Researcher: A tyrosine sits on a helix of this target, a DUF5659 domain-containing protein from Bacillaceae, amid acidic side chains and lysines. The binder is an antibody Fv.

The target sequence is: MSEYQQFLEERDLVDYYIQKGFQIKTITENLSGAYVLFEKKDSNDEKETETETIHILTPAARKYFSVRLIQQQNRQS

The starting Fv is: VH: EVQLVQSGAEVKKPGSSVKVSCKASGYTSRIAAEHWVRQAPGQGLEWIGEIHILLIKTKYNQKFKDRATLTVDKSTSTAYMELSSLRSEDTAVYYCARDIAINPDEIEMVWGQGTLVTVSS VL: DIQMTQSPSSVSASVGDRVTITCKASQSISMSRAWYQQKPGKSPKLLIYKSPNLQSGVPSRFSDSGSGTDFTLTISSLQPEDFATYFCQQYYLSPYTFGGGTKVEIK

Predicted complex (target, then binder):
């Protein structure tokens, strides 16, 4: 699979979780790539919430979720 | 256009296992979750679990966690649900369903035709 | 688990009637809810997801409104093809649970 095809899949994976009602909670980067933690929107700290973690490798996808994170932050009150 | 075609009906004895297949035909994104849902005769819908086609990451309804196994064979575009230690109350139509992101704001959901599993002694 | 209480269990109605079906979730599910239509012998069909978004191809007579705990599917003018069973679902927190269903029948 080409790096471009891997970027497209990683981009679409980020979009998938946002569509399922998740938002980006934290990003952890290491030698293996970027780990993105998603948390369900409108979660209450006192209540059980659903989380998902994905592993992003391509540089283009890392740029992409950084843009989505900025968009998310601009929408929060 | 994506279609999900499930394996045929099965009659099983208590204590045995069943494995239902769900083959995707047509072009589809691997950025999708395959859900499994069952419906007992005359009853409502019950979510069994899901498997993400790309990530091979599973979630199970705790009710089924010890008996249900969800898998995907990427080479054949086929998802599987195996249910072990069958009981008469497992008699139901078993559905696969796939939710696919079309764009950042739109999903498409496609359902298989259902597979009747009858458990009787 | 989040319990989904759906009412009524059945409705007798005529073509042209307004039909309302309600669901109550045992905790807030935000907008992470869906509605399905199922005809006898057929698999379910998605009508509404991530409230209030209509699935492509679903007529505008179908709508969802309400809160994260109490919400309603409305059919503004019932058509012959709308006689079916309807289910609500939450997908906020696994396991993703369904309401018990509402059968809409010809009066």
């Amino acid at each position: 699979m080409s790096e471009y095809q891997q970027f497209l899949e990683e981009r679409d994976l980020v979009d998938y979780y946002i569509q399922k009602g998740f938002q980006i909670k934290t990003i952890t980067e290491n030698l293996s790539g970027a780990y993105v933690l998603f948390e369900k929107k409108d979660s209450n700290d006192e209540k059980e919430t659903e989380t998902e973690t994905i592993h992003i490798l391509t540089p283009a996808a890392r740029k992409y979720f950084s843009v989505r994170l900025i968009q998310q932050q601009n929408r929060q009150s | 256009e994506v279609q999900l075609v499930q394996s045929g009906a099965e009659v099983k004895k208590p204590g045995s296992s069943v494995k239902v297949s769900c083959k995707a035909s047509g072009y589809t994104s691997r950025i999708a979750a395959e859900h499994w849902v069952r419906q007992a005769p005359g009853q409502g819908l019950e979510w069994i679990g899901e498997i993400h086609i790309l990530l091979i990451k599973t979630k199970y309804n705790q009710k089924f966690k010890d008996r249900a196994t969800l898998t995907v064979d990427k080479s054949t575009s086929t998802a599987y649900m195996e249910l072990s230690s069958l009981r008469s109350e497992d008699t139901a139509v078993y559905y696969c369903a796939r939710d696919i992101a079309i764009n950042p704001d739109e999903i498409e959901m496609v359902w298989g035709q259902g597979t009747l599993v009858t458990v009787s002694s | 688990d989040i319990q989904m209480t759906q009412s009524p269990s059945s409705v007798s109605a005529s073509v042209g009637d307004r039909v309302t079906i309600t669901c109550k979730a045992s905790q807030s599910i935000s907008m992470s809810r869906a509605w399905y239509q199922q005809k006898p012998g057929k698999s379910p069909k998605l009508l509404i997801y991530k409230s209030p978004n209509l699935q492509s191809g679903v007529p505008s007579r179908f709508s969802d409104s309400g809160s994260g705990t109490d919400f309603t599917l409305t059919i503004s003018s019932l058509q012959p093809e709308d006689f079916a069973t309807y289910f609500c679902q939450q997908y906020y927190l696994s396991p993703y649970t369904f309401g018990g269903g509402t059968k809409v029948e010809i009066k």

Modeller: The structures and the effects of every mutation are computed, not measured. Numbering runs sequentially along each chain, without an antibody scheme. I call binder residues heavy or light; all others are the target's.

Researcher: Would heavy I31E outcompete the starting design, our first reference?

Modeller: No, it is predicted to lose. Heavy Ile31, in CDR-H1, rests against target Glu9, Asp12, Leu13 and Tyr16. The candidate has no reliable pose, but glutamate plausibly sacrifices that packing and brings negative charge to an acidic patch.

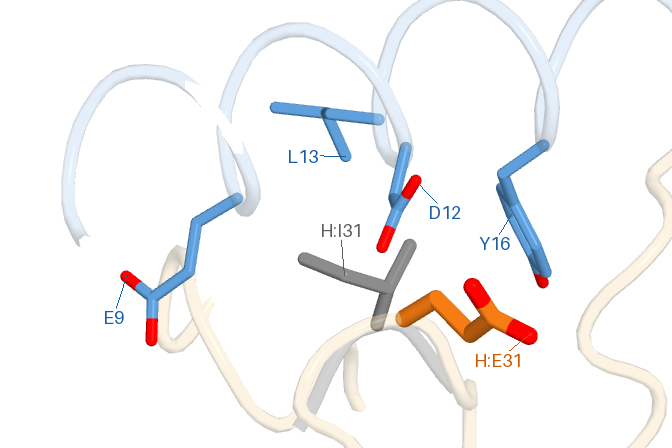
Heavy I31E is laid onto the earlier pose, with the old side chain gray, the new one orange, and target Glu9, Asp12, Leu13 and Tyr16 blue. These views use one predicted model apiece and draw its polar contacts as dashes; the text counts only contacts that most of the models share.

Researcher: Would heavy H52N make a stronger or weaker binder?

Modeller: Stronger, by prediction, so it becomes the reference. In CDR-H2, heavy His52 lies against target Tyr16, whereas the smaller asparagine only grazes Leu13 and Tyr17. Heavy Arg30 trades its salt bridge with target Glu9 for bridges to Asp12 and Asp15, though it nears Arg11. Removing the ring may let the loops settle differently.

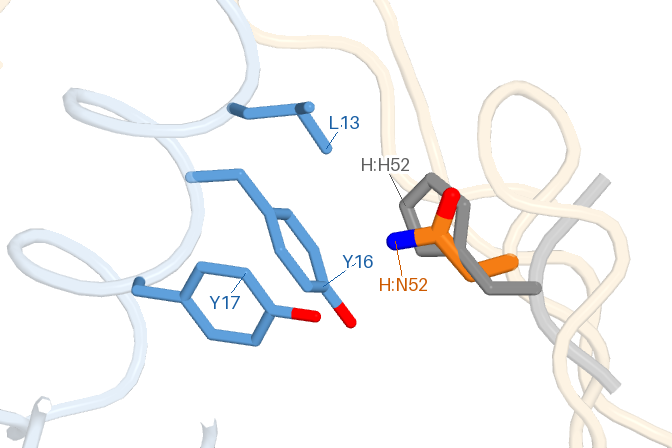
Heavy H52N is shown with target Leu13, Tyr16 and Tyr17.

Researcher: True or false: heavy H35T would outperform this reference.

Modeller: False, it is expected to underperform. Heavy His35 lightly touches target Tyr16 and Lys20, and the threonine candidate cannot be placed with confidence. Such faint contacts don't explain the loss.

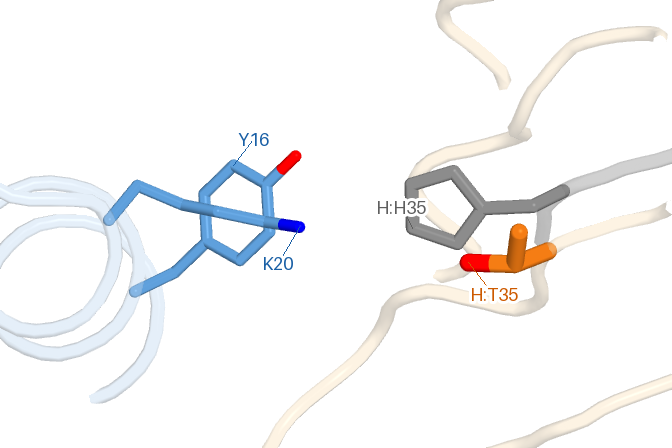
Heavy H35T is shown with target Tyr16 and Lys20.

Researcher: Would light S94K outcompete the reference?

Modeller: No, it is predicted to lose heavily. Light Ser94, in CDR-L3, makes a backbone hydrogen bond to target Glu50. Lysine might seem suited to that acid, yet it yields no dependable pose, leaving the cause unclear.

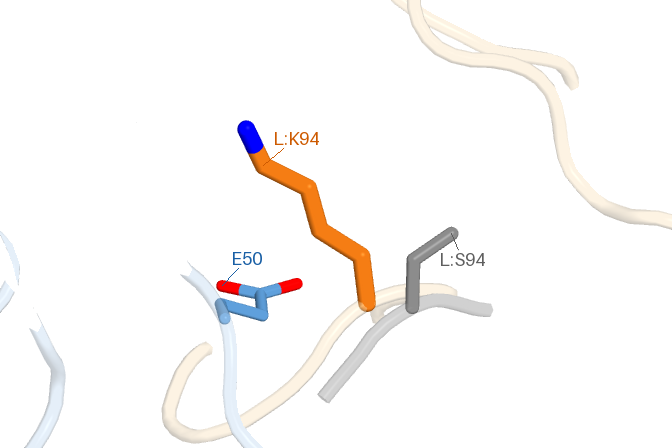
Light S94K is shown with target Glu50.

Researcher: With heavy I107F/light Y92R, would you call the binder stronger or weaker?

Modeller: Far weaker, as modelled. Heavy Ile107, in CDR-H3, leans on target Gln19, while light Tyr92 lies against Lys40 and makes a backbone hydrogen bond to it. The candidate's placement is uncertain. Phenylalanine could crowd the helix, or arginine could repel the lysine, but neither mutation can be singled out.

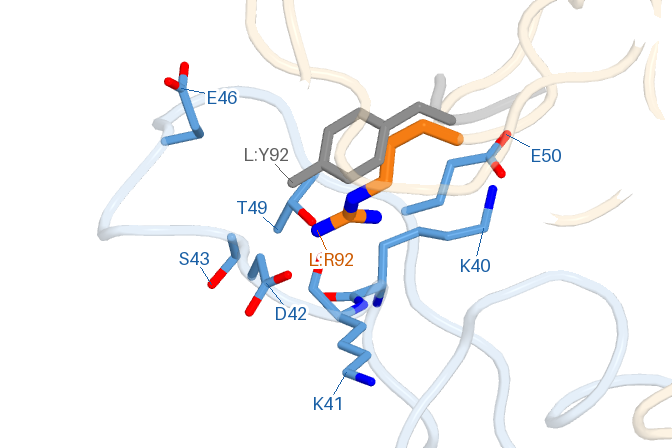
Light Y92R is laid onto the earlier pose near target Lys40, Lys41, Asp42 and Glu50.

Researcher: True or false: light Y91F would bind better than the reference.

Modeller: False, the prediction is a tie, so tyrosine stays. Either ring sits against target Lys20, and the backbone hydrogen bond to Lys40 persists, suggesting the hydroxyl is dispensable. Nearby, light Tyr49 replaces light Lys50 against target Gln19.

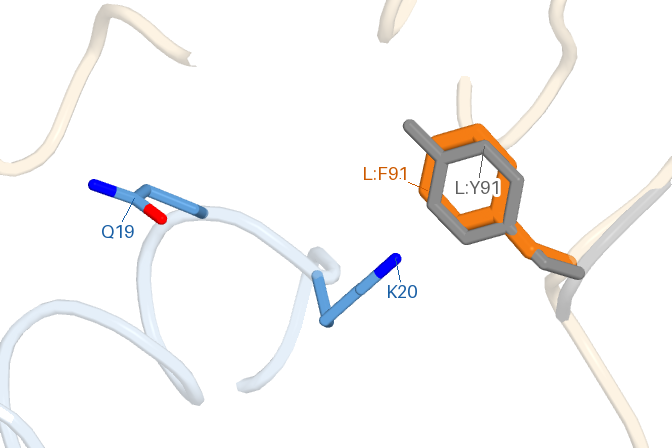
Light Y91F is shown with target Gln19 and Lys20.

Researcher: Would light S32F beat the reference for the target?

Modeller: No, it is expected to fall far behind. Light Ser32, in CDR-L1, just brushes target Lys20, Gly21 and Lys40. Phenylalanine gives no trustworthy pose, perhaps because the gap is too narrow for a ring.

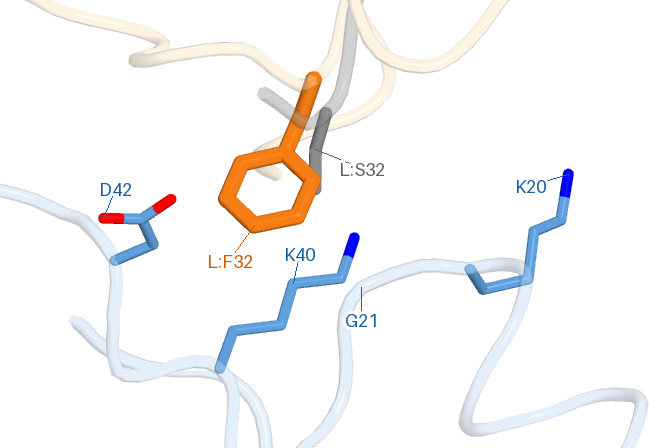
Light S32F is shown with target Lys20, Gly21, Lys40 and Asp42.

Researcher: Is heavy R30Y stronger or weaker?

Modeller: Much weaker, by prediction. Heavy Arg30 forms salt bridges with target Asp12 and Asp15, despite lying against the positive Arg11. The tyrosine candidate has no reliable placement, and a neutral ring presumably cannot replace that charge pairing.

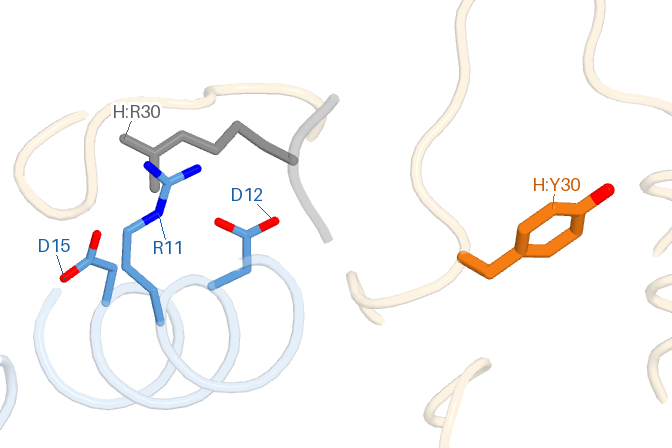
Heavy R30Y is laid onto the earlier pose beside target Arg11, Asp12 and Asp15.

Researcher: True or false: heavy A33W would outperform the reference.

Modeller: False, its computed binding is far poorer. The methyl of heavy Ala33 sits directly against target Tyr16. Tryptophan leaves the pose uncertain, plausibly because it needs the space that tyrosine occupies.

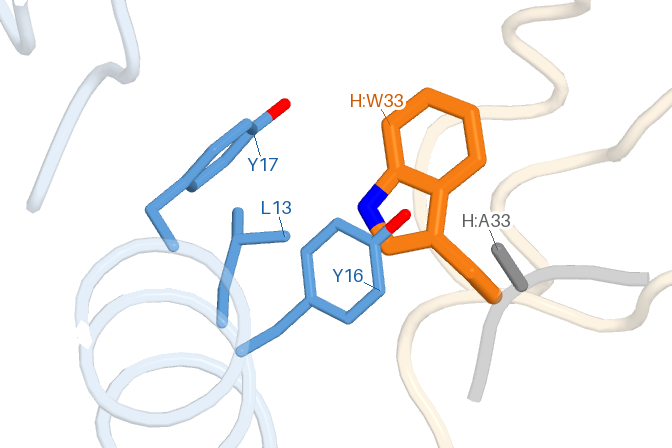
Heavy A33W is shown with target Leu13, Tyr16 and Tyr17.

Researcher: Would heavy A101L/light M31D outcompete the reference?

Modeller: Yes, it is predicted to, and both mutations carry forward. Heavy Ala101 hardly reaches target Gln19, whereas leucine extends from CDR-H3 across Asp12, Asp15 and Tyr16. Light Met31 has no steady partner, but aspartate forms a salt bridge with target Lys41. Heavy Asp99 also gains a hydrogen bond to target Tyr16. The benefit could come from packing, charge pairing or both.

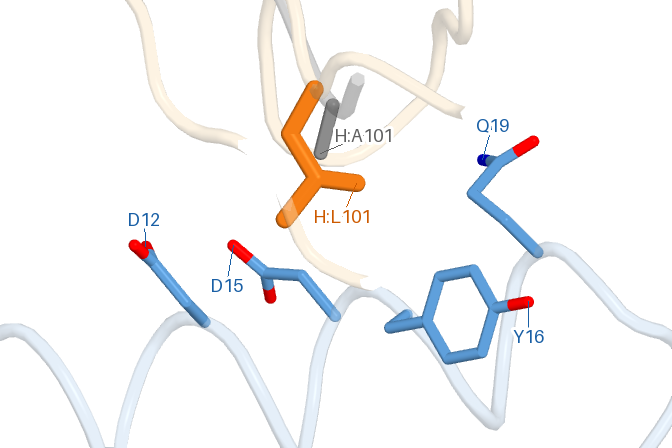
Heavy A101L is shown with target Asp12, Asp15, Tyr16 and Gln19.

Researcher: Would light S28T/S94R be stronger or weaker than that new reference?

Modeller: Neither; predicted binding is comparable, and the reference stands. Light Ser28 has no stable contact, and threonine merely skims target Asp42. Light Arg94 turns a faint touch on target Glu50 into packing, a backbone hydrogen bond and salt bridges with Glu50 and Glu52. However, heavy Lys59 and light Tyr96 lose their bonds to that same Glu50, so gains and losses may cancel. Since lysine fares so poorly here in an earlier background, charge alone seems not to explain this position.

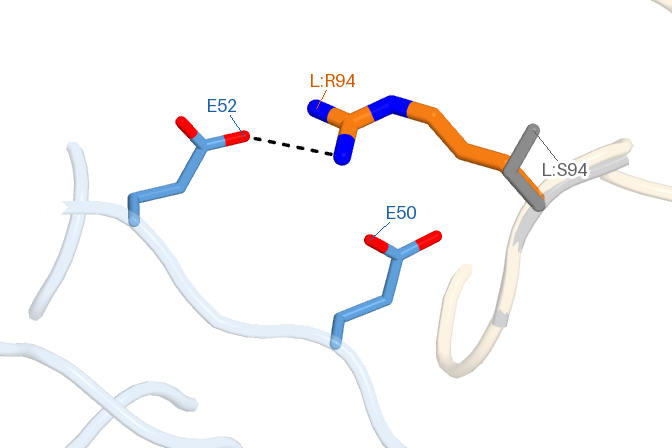
Light S94R is shown with target Glu50 and Glu52.

Researcher: True or false: heavy K57Y/D99W would outperform the reference.

Modeller: False, it underperforms in the prediction. Heavy Tyr57 packs against and hydrogen-bonds to target Glu52, where lysine makes a salt bridge. Heavy Trp99 covers target Tyr16 and Gln19 but lacks aspartate's hydrogen bond to Tyr16 and bridge to Lys20. Heavy Glu50 picks up those partners, apparently without compensating fully. Either mutation could be responsible.

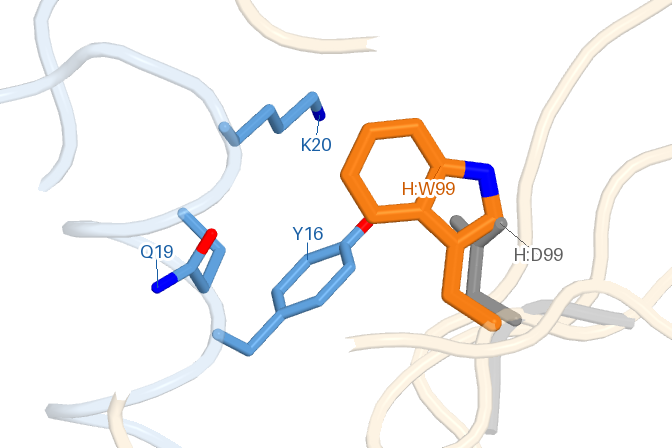
Heavy D99W is shown with target Tyr16, Gln19 and Lys20.

Researcher: Would heavy A32I win out over the reference?

Modeller: Yes, it is expected to, and it becomes the reference. Alanine and isoleucine both meet target Tyr16 from CDR-H1, and the larger side chain may fill that space more snugly. The contacts alone don't show why it helps: heavy Leu101 leaves target Tyr16, and heavy Asp105 loses a backbone hydrogen bond to Gln19.

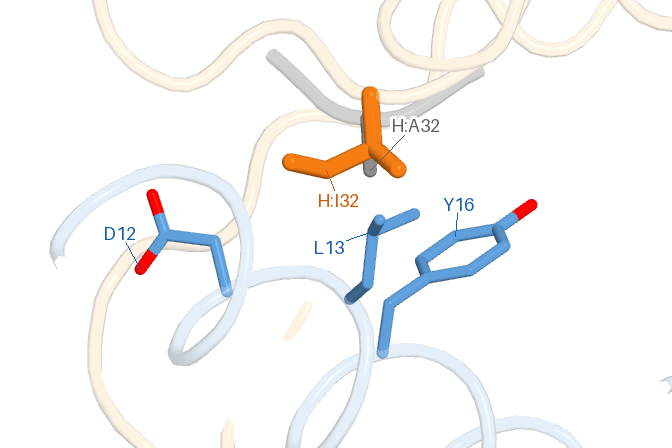
Heavy A32I is shown with target Asp12, Leu13 and Tyr16.

Researcher: Does heavy P104H give a stronger or weaker binder?

Modeller: Neither, as modelled, so proline stays. Heavy Pro104 makes a backbone hydrogen bond to target Gln19; histidine instead rests on Asp15, and heavy Asp105 loses its salt bridge with target Arg68. The new packing may just offset those losses.

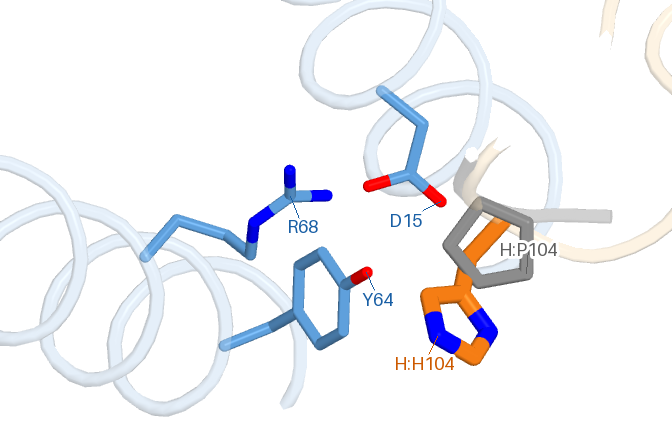
Heavy P104H is shown with target Asp15, Tyr64 and Arg68.

Researcher: True or false: heavy K59R/light Y92W would bind better than the reference.

Modeller: False, it is predicted to bind worse. Heavy Arg59 keeps lysine's bridges to target Glu50 and Glu52 and adds a hydrogen bond to the Thr51 backbone. Light Trp92 spreads from target Lys40 onto Lys41 and Asp42, but lacks tyrosine's bond to the Lys41 backbone. Light Ser30 also lets go of target Asp42, and heavy Asp105 of Arg68. These polar losses may outweigh the gains, though neither mutation is isolated.

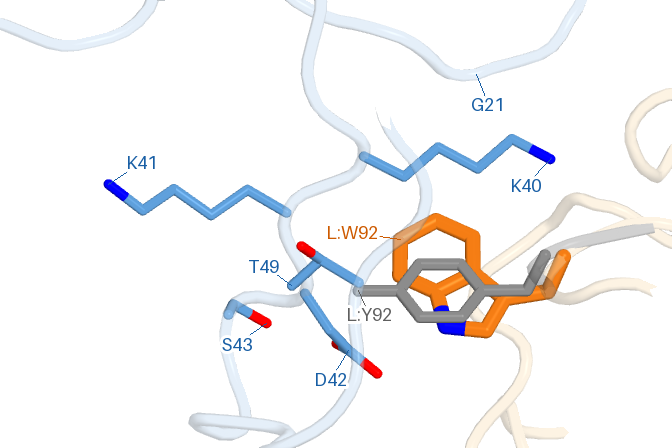
Light Y92W is shown with target Lys40, Lys41, Asp42 and their neighbours.

Researcher: Would heavy L54Y/K57H outcompete the reference?

Modeller: Plausibly not; they are evenly matched in the prediction, and neither mutation is kept. Heavy Tyr54 retains leucine's packing against target Glu9 and Leu13 and adds a hydrogen bond to Asp12. Heavy His57 only grazes target Glu52, giving up the salt bridge. One CDR-H2 change may balance the other.

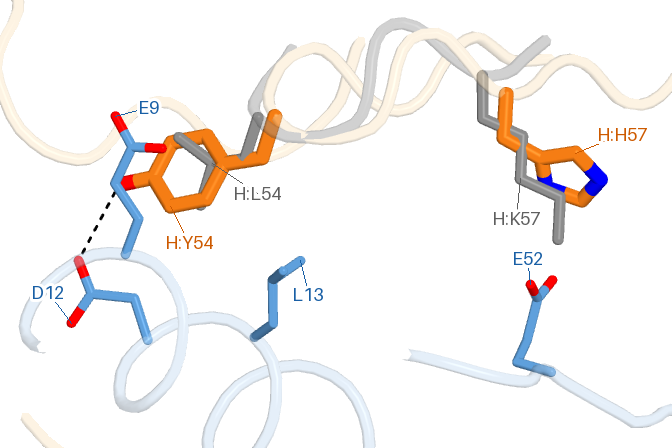
Heavy L54Y/K57H is shown with target Glu9, Asp12, Leu13 and Glu52.

Researcher: Would you call heavy L54I stronger or weaker?

Modeller: Neither; expected binding is much the same, so leucine stays. Both isomers sit against target Glu9 and Leu13, suggesting that this patch tolerates either branching pattern.

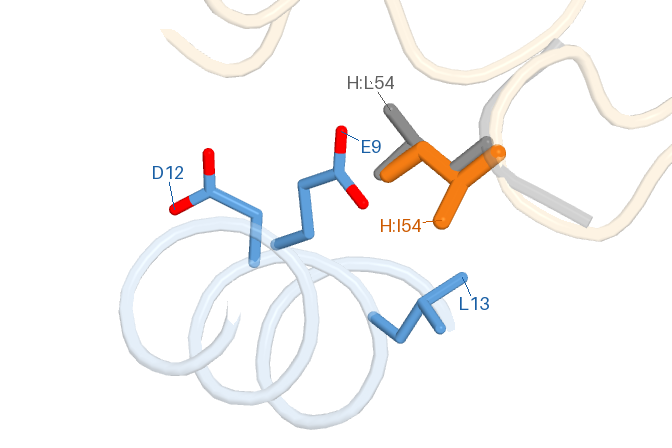
Heavy L54I is shown with target Glu9, Asp12 and Leu13.

Researcher: Which candidate ranks highest overall?

Modeller: The one carrying heavy A32I/H52N/A101L and light M31D. It is predicted to bind far better than the start, with a confidently modelled interface.

Its sequence is: VH: EVQLVQSGAEVKKPGSSVKVSCKASGYTSRIIAEHWVRQAPGQGLEWIGEINILLIKTKYNQKFKDRATLTVDKSTSTAYMELSSLRSEDTAVYYCARDILINPDEIEMVWGQGTLVTVSS VL: DIQMTQSPSSVSASVGDRVTITCKASQSISDSRAWYQQKPGKSPKLLIYKSPNLQSGVPSRFSDSGSGTDFTLTISSLQPEDFATYFCQQYYLSPYTFGGGTKVEIK

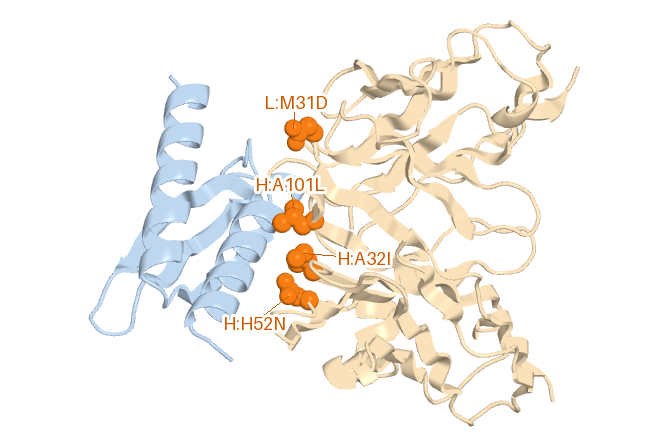
The whole final complex shows the target in pale blue, the binder in pale orange, and side chains that differ from the start as orange spheres.

Researcher: What does this target want from a binder?

Modeller: Around target Tyr16, the predictions favor fitted aliphatic packing from heavy Ile32, Ala33 and Ile107, with a compact, polar heavy Asn52 bonding to Tyr17. Heavy Leu54 and Leu55 cover target Leu13, and heavy Leu101 lies across Asp12 and Asp15.

They also favor complementary charges: heavy Arg30 for target Asp12, heavy Asp99 for Lys20, heavy Lys57 and Lys59 for the Glu50 and Glu52 patch, and light Asp31 for Lys41. The support for heavy Leu101 and light Asp31 applies only to the pair. Light Tyr91 and Tyr92 hold target Lys40 through backbone hydrogen bonds, with phenylalanine equally acceptable at light 91.

The predictions argue against large rings at heavy 33 or light 32, glutamate at heavy 31, threonine at heavy 35, tyrosine at heavy 30 and lysine at light 94. Extra contacts bring no reliable predicted benefit when they displace existing salt bridges and hydrogen bonds.